# Nanobody mutations at the interface with UPF0102 protein DBX62_10245

The target is the bacterial UPF0102 protein DBX62_10245.

Target sequence: MNNIERGKRGEYAALEYLLKQGYVYRDRNFRAAKCEIDLIVMDGDTLVFVEVKARHGSEYGTGREAVTAAKQRNIIKAAQIYAVNTGLIDNFIRFDVIEVDLDTLQVEHIIDAFRLN

Starting nanobody, numbered sequentially along the chain: EVQLLESGGGEVQPGGSLRLSCAASGFTFSSYFMSWYRQAPGKQREWVSVISRLGRTKYAESVKGRFTISRDNAKNTLYLQMSSLRAEDTAVYYCAKGRRFKSVRNADYWGQGTLVTVKP

The predicted pose of the binder on its target:
Amino acid sequence: MNNIERGKRGEYAALEYLLKQGYVYRDRNFRAAKCEIDLIVMDGDTLVFVEVKARHGSEYGTGREAVTAAKQRNIIKAAQIYAVNTGLIDNFIRFDVIEVDLDTLQVEHIIDAFRLN
Amino acid sequence: EVQLLESGGGEVQPGGSLRLSCAASGFTFSSYFMSWYRQAPGKQREWVSVISRLGRTKYAESVKGRFTISRDNAKNTLYLQMSSLRAEDTAVYYCAKGRRFKSVRNADYWGQGTLVTVKP
């Protein structure tokens, strides 16, 4: 399975998980500010930008790769552009990470992944 | 220059109430999300509440149902109504200017703070 196919499978699993949790789909693969936001969903009135990480063979892994400071800045900028373009400029925003194990399709959802310290 | 001036702190008994105010100047207050943070002695600063430009609110779980954030855009003033105060609410409370979105992570400017002491 190539990286494009892994990415698509991970995104489908993440989106299915989010829909079952009551999130509302907005967009996917939004490109701006030299980055791509994998999924954009609503949690009530909160606009949620989701980074999806999908992998095989995580035998000991509950490890989450940190989103770098540079990528965080670009994701935040892209989120602002999205909100302006869609008129959702008064909504709260949140940045989540979803890790998908492609072997088991188990999902780990890290809410507010790079907003809390 | 951005200025945020908190007031309304003081000593109060458990179960009591206080209203904090934050006078804002040096920016277009109505265009920004505004927040309250607090810092207890020996602890890290923590987020308390946020209010959007049009009045959407969120609260930390520890204060939900007891604190009410509000804003008066005509007076450039942010408020925090605190009730059912507990000893763990003792802290210096800071007004914070955010960006156009929720500013918890990236608050741009902070006030000097106002001390709230809940007596044992």

Every structure here is predicted, and every binding outcome is inferred from those predictions rather than measured.

## CDR2 and CDR3 from target D90 to the C-terminal tail

The first candidate is L54K/R105W. In CDR2, binder L54 rests against target D90 and hydrogen-bonds to it through the backbone, while in CDR3, R105 lies against target R115. The candidate scores level with the starting design, which remains the parent sequence. K54 makes the same contacts as leucine, and W105 stays on target R115 while adding packing and a hydrogen bond with target D112. Position 54 probably tolerates the swap because its hydrogen bond does not use the side chain.

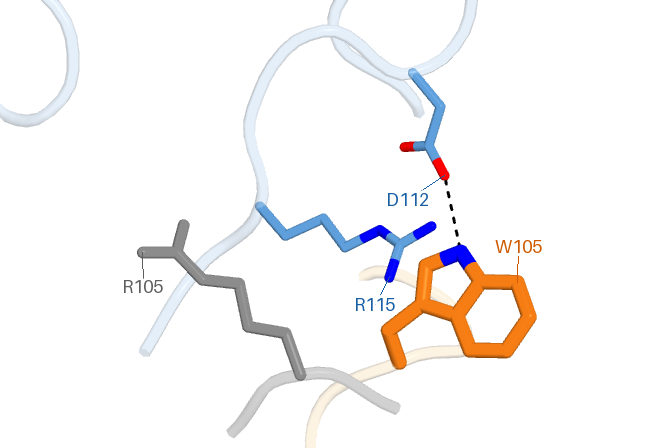
R105W beside target D112 and R115, with the old binder laid onto the new pose, the old side chain in gray, the new one in orange and target residues in blue. Dashes in these pictures mark polar contacts in a single prediction; the discussion ignores those that don't recur across predictions.

K102G removes a CDR3 lysine that only grazes target F92 and I93. The predicted effect is positive, and G102 enters the parent sequence. Its backbone now hydrogen-bonds to the backbone of target I93, a strand residue, although binder K58 loses a hydrogen bond to target T46. Glycine is small and can adopt backbone angles that other residues disfavor, which likely lets the loop settle against the strand.

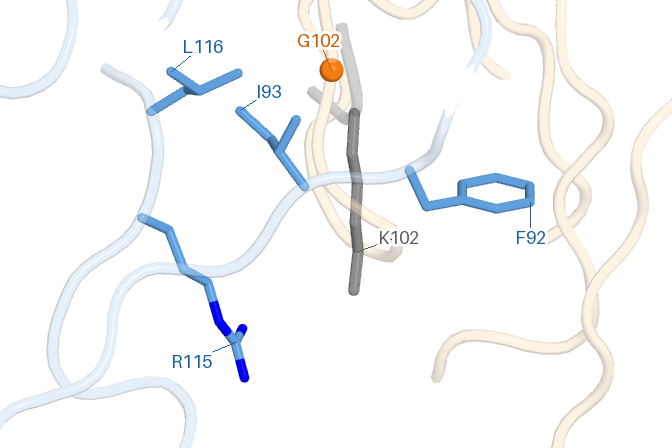
K102G with target F92, I93, R115 and L116.

S103G/N106D changes the same loop. Binder S103 sits against target I93, while N106 touches target L116 and hydrogen-bonds to its backbone. The pair is predicted to boost binding, and both mutations are kept. G103 makes little contact, and D106 repeats the contacts of asparagine. The gains appear elsewhere: binder R99 and the backbone of A107 hydrogen-bond to target N117, and binder S52 meets target F92. The loop may be seating differently, but neither mutation can be credited alone.

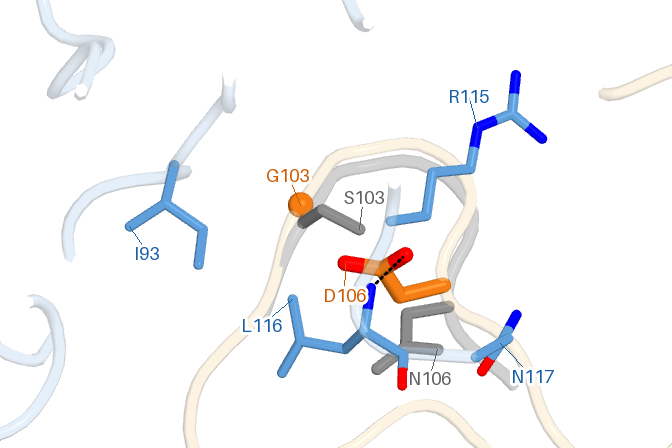
S103G/N106D with target I93, R115, L116 and N117.

## Target L116, N117 and the neighboring surfaces

In G55V/R99A, the old glycine just brushes target D90, and the old arginine lies on target L116 and hydrogen-bonds to N117. This candidate scores below the parent sequence and is dropped. Neither V55 nor A99 holds a steady contact, and binder A107 loses its bond to target N117, though binder R56 gains packing against target D90. Alanine is probably too short to reach the target's tail, but valine could also strain CDR2 where glycine used to be.

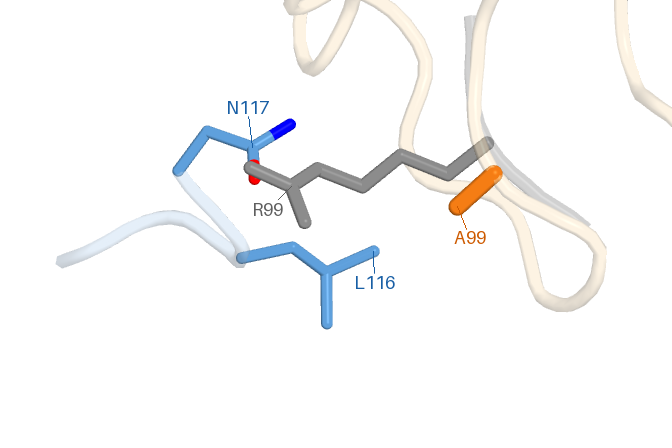
R99A beside target L116 and N117.

R56K/R99V replaces that same CDR3 arginine along with binder R56, which forms salt bridges with target D45 and D90 and lies across N91 and F92. The modelled interaction gets weaker, so the parent sequence stands. K56 retains target D90 and F92 but loses D45 and N91, and V99 touches only target L116. Binder S52 and F101 also lose some packing, while D106 gains contact with target N117. Lysine may lack the broad charged group needed to span both target aspartates, and valine has less reach than arginine; either could contribute.

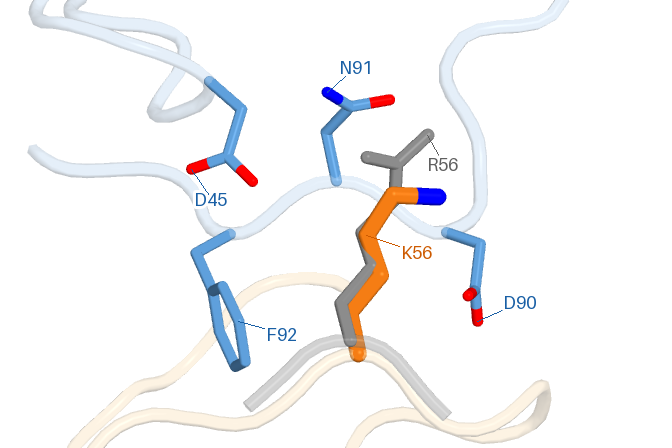
R56K among target D45, D90, N91 and F92.

R99F/F101W again replaces the arginine on target L116 and N117, this time with a change to binder F101, which contacts target helix residues A79, Q80 and A83 and strand residue I93. The candidate scores above the parent sequence, and both mutations carry forward. F99 lies against target L116 and N117. W101 gives up target A83 but extends to I76, I89 and L116. Binder R56 also gains packing with target D90 and a hydrogen bond to N91, and binder R105 forms a salt bridge with target D112. Fuller burial of nonpolar surface is a plausible reason, though the candidate does not separate the mutations.

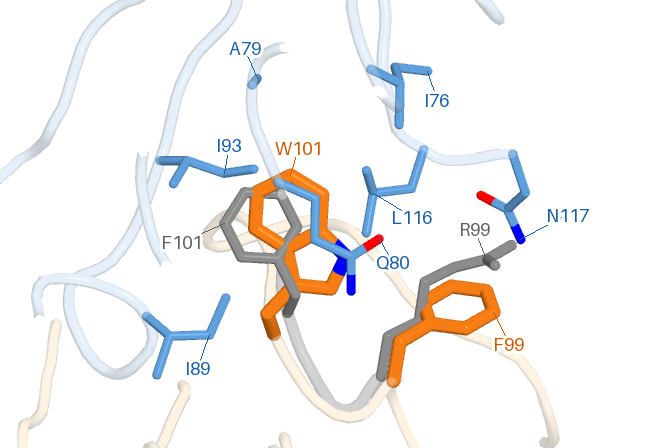
R99F/F101W with target I76, A79, Q80, I89, I93, L116 and N117.

## CDR1 against target D90 and F92

F33N puts a small polar side chain in place of the CDR1 ring that rests on target D90 and F92. The mutation is predicted to diminish binding and is not kept. N33 only skims target F92, and binder R56 loses both its hydrogen bond to target N91 and its contact with F92. The ring probably supplies direct packing and also helps hold this target loop against CDR2.

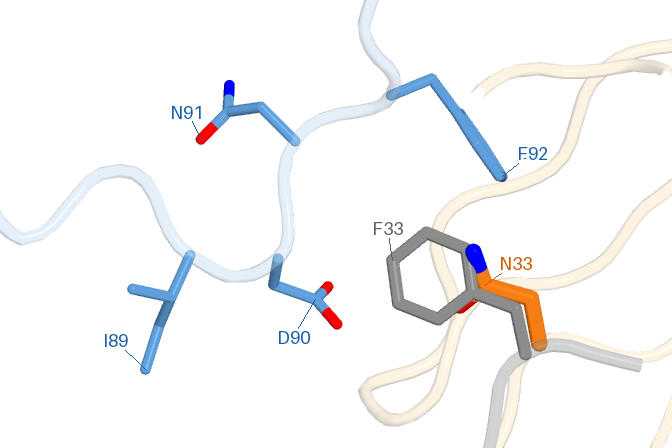
F33N with target I89, D90, N91 and F92.

## The target's tail and D90 loop

D106Y/D108H replaces two acidic CDR3 residues. Binder D106 touches target L116 and hydrogen-bonds to its backbone, whereas D108 hardly reaches target N117. The predicted effect is strongly negative, and the pair is discarded. Y106 lies against target R115 without the bond to L116, and H108 remains peripheral. The bond from binder A107 to target N117 disappears, as does a salt bridge from binder K58 to target D45. Tyrosine likely cannot fit the short polar link that asparagine and aspartate both make, although a cost from D108H cannot be excluded.

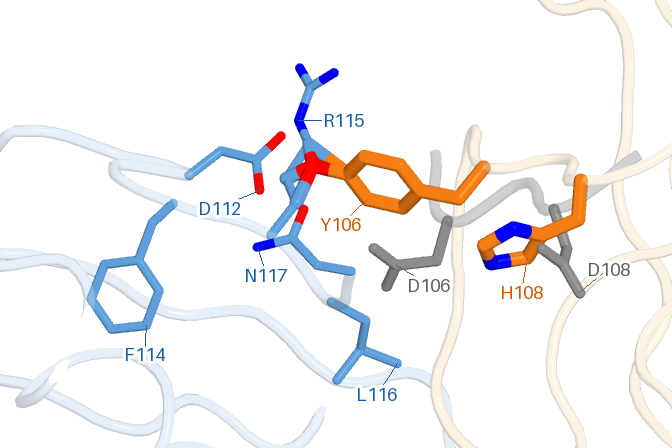
D106Y/D108H with target D112, F114, R115, L116 and N117.

R53S shortens a CDR2 residue whose contact in the parent sequence is a backbone hydrogen bond to target D90. Predicted binding is essentially unchanged, and R53 stays. Serine makes the same bond, which suggests that the arginine side chain adds little here.

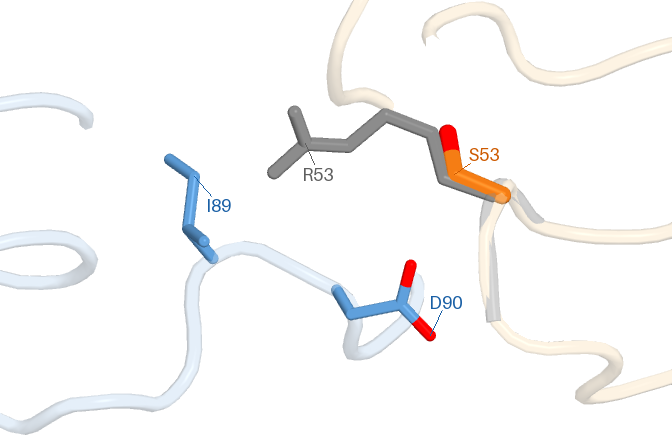
R53S beside target I89 and D90.

F99M exchanges the binder ring on target L116 and N117 for a flexible nonpolar chain. The candidate scores about even with the parent sequence, which keeps F99. M99 holds target L116 but not N117, which instead gains a hydrogen bond from the backbone of binder D106. Position 99 apparently does not need an aromatic ring, and a side chain long enough to cover target L116 may suffice.

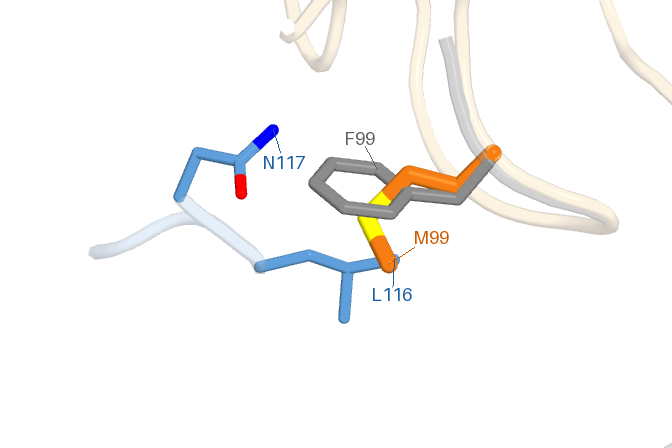
F99M beside target L116 and N117.

R56S/G103W removes the binder arginine that engages target D45, D90, N91 and F92, and adds bulk at a glycine in faint contact with target F92 and I93. The modelled interaction gets much weaker, and neither mutation is retained. S56 keeps only target F92. W103 reaches target I76, F95 and L116, but binder W101 loses target L116 and binder F99 loses target N117. New polar links from binder R53 to target D90 and from binder K58 to target T46 do not compensate. Loss of the R56 salt bridges, crowding of CDR3, or both could explain the drop.

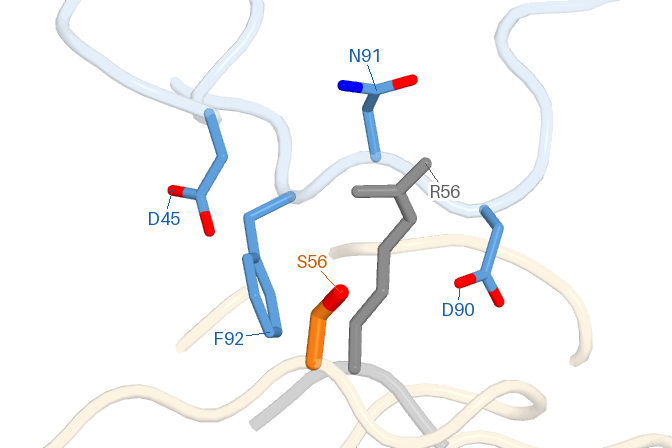
R56S among target D45, D90, N91 and F92.

R53L/W101F alters the residue whose backbone bonds to target D90 and reverts the tryptophan spanning target I76, A79, Q80, I89, I93 and L116. It scores below the parent sequence and is set aside. L53 preserves the backbone bond, while F101 no longer reaches target I76 or A79. Since serine is tolerated at position 53, the smaller ring is the likelier cause, but leucine is not tested alone.

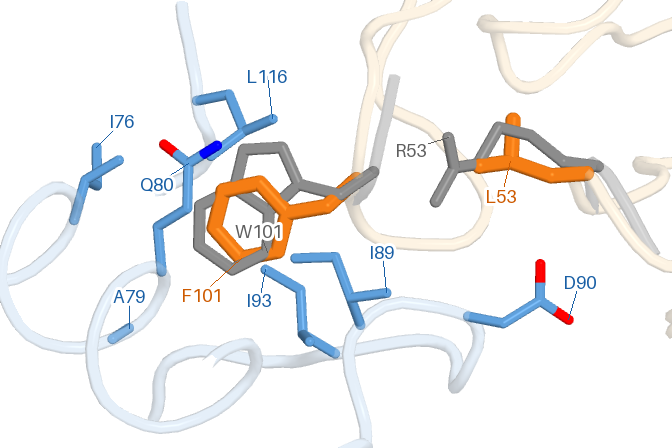
R53L/W101F with target I76, A79, Q80, I89, D90, I93 and L116.

R53T/D106G pairs another change at that target D90 contact with removal of the binder aspartate bonded to the backbone of target L116. This is predicted to diminish binding sharply, leaving the parent sequence as it is. T53 keeps its backbone bond and adds a further hydrogen bond to target D90, but G106 has no stable contact. Binder A107 loses its bond to target N117, and binder R56 loses its salt bridge with target D45 and its packing against D90. The resemblance to D106Y/D108H points to position 106 as an anchor on the tail, though both candidates carry a second mutation.

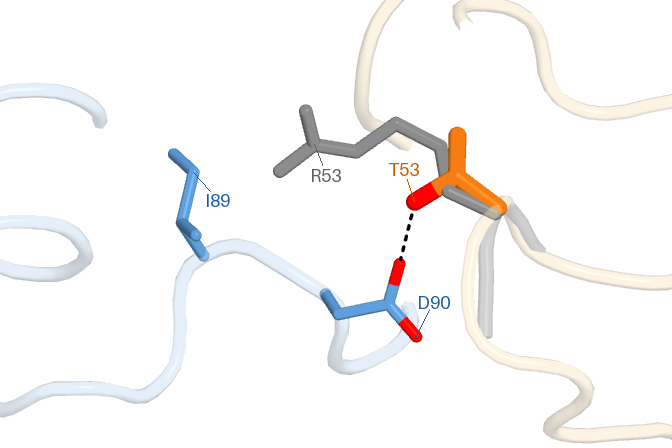
R53T beside target I89 and D90.

## The edge at target D112 and R115

R105Y replaces a binder arginine that forms a salt bridge with target D112 but also lies against the like-charged target R115. The predicted effect is neutral, so R105 remains. Y105 rests against both target residues. Losing an attraction and relieving a repulsion may roughly cancel.

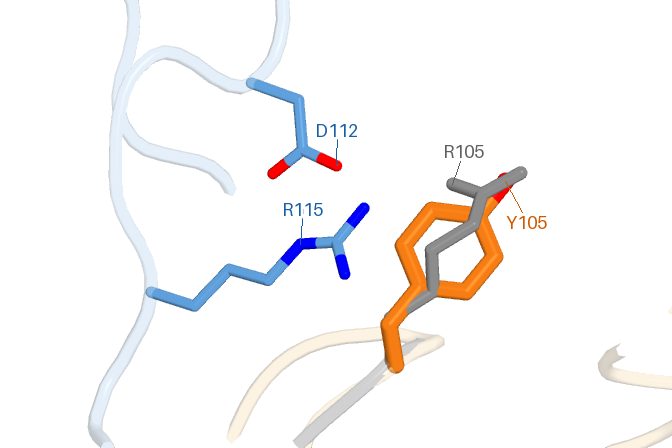
R105Y beside target D112 and R115.

T57L/R105S changes the same arginine together with binder T57, which only brushes target F92. The modelled interaction holds steady, and the pair is not adopted. L57 is just as marginal as threonine, and S105 hydrogen-bonds to target R115. With tryptophan, tyrosine and serine all appearing in neutral candidates, position 105 seems permissive.

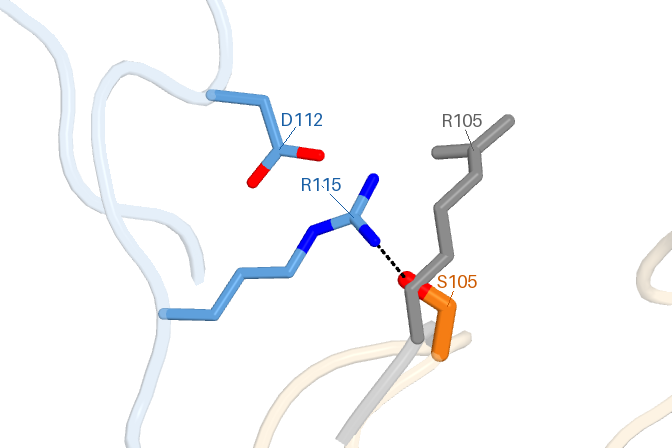
R105S beside target D112 and R115.

## Backbone contacts with target D90 and I93

In L54Y/G102A, the old leucine touches target D90 and bonds to it through the backbone, and the old glycine pairs with the backbone of target I93. The predicted effect is negative, and the mutations are dropped. Both new residues preserve those contacts, so the direct interactions do not explain the result. Nearby, binder W101 trades target L116 for F49, binder R56 loses packing with target D90 and its bond to N91, and binder R53 gains a bond to the backbone of target I89. Either the added methyl or the larger ring may shift the loops.

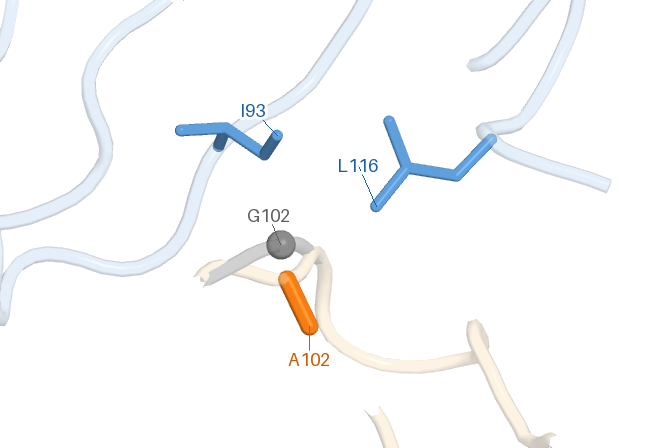
G102A beside target I93 and L116.

## The whole interface

The best design carries R99F/F101W/K102G/S103G/N106D. It scores far above the starting nanobody, and its interface is predicted with confidence.

Final sequence: EVQLLESGGGEVQPGGSLRLSCAASGFTFSSYFMSWYRQAPGKQREWVSVISRLGRTKYAESVKGRFTISRDNAKNTLYLQMSSLRAEDTAVYYCAKGFRWGGVRDADYWGQGTLVTVKP

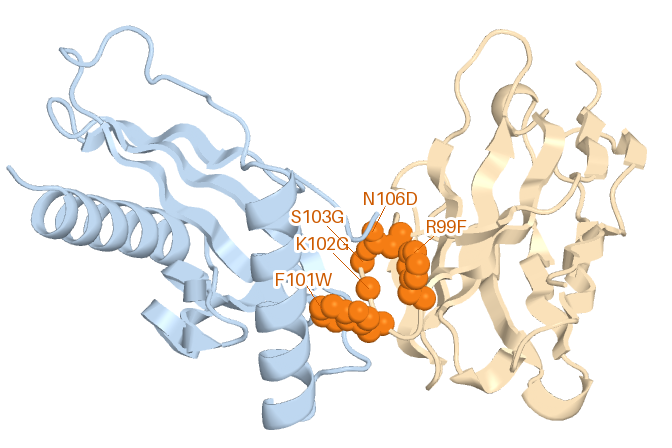
The final complex, with the target in pale blue, the binder in pale orange and side chains that differ from the start as orange spheres.

Around target D90 and F92, the predictions favor an aromatic ring at binder position 33 and an arginine at 56 that bridges target D45 and D90. Binder V50, S52 and K58 and the backbones of 53 and 54 support this patch.

In CDR3, they favor tryptophan at 101 to cover the largely nonpolar surface between the target's helix, I93 and L116, and glycine at 102 to pair with the target's strand. A small residue at 103, a sizeable nonpolar one such as phenylalanine or methionine at 99, and a short hydrogen-bonding one such as aspartate at 106 complete the loop, with the backbone of binder A107 holding target N117. Among the retained mutations, only K102G shows its predicted benefit in isolation.

Binder positions 53 and 105 appear to leave room for variation. The predictions argue against a small polar residue at 33 and, on the evidence of paired mutations, against shortening 56, placing small side chains at 99, shrinking 101, adding bulk at 102 or 103, or giving up the bond from 106 to the target's backbone.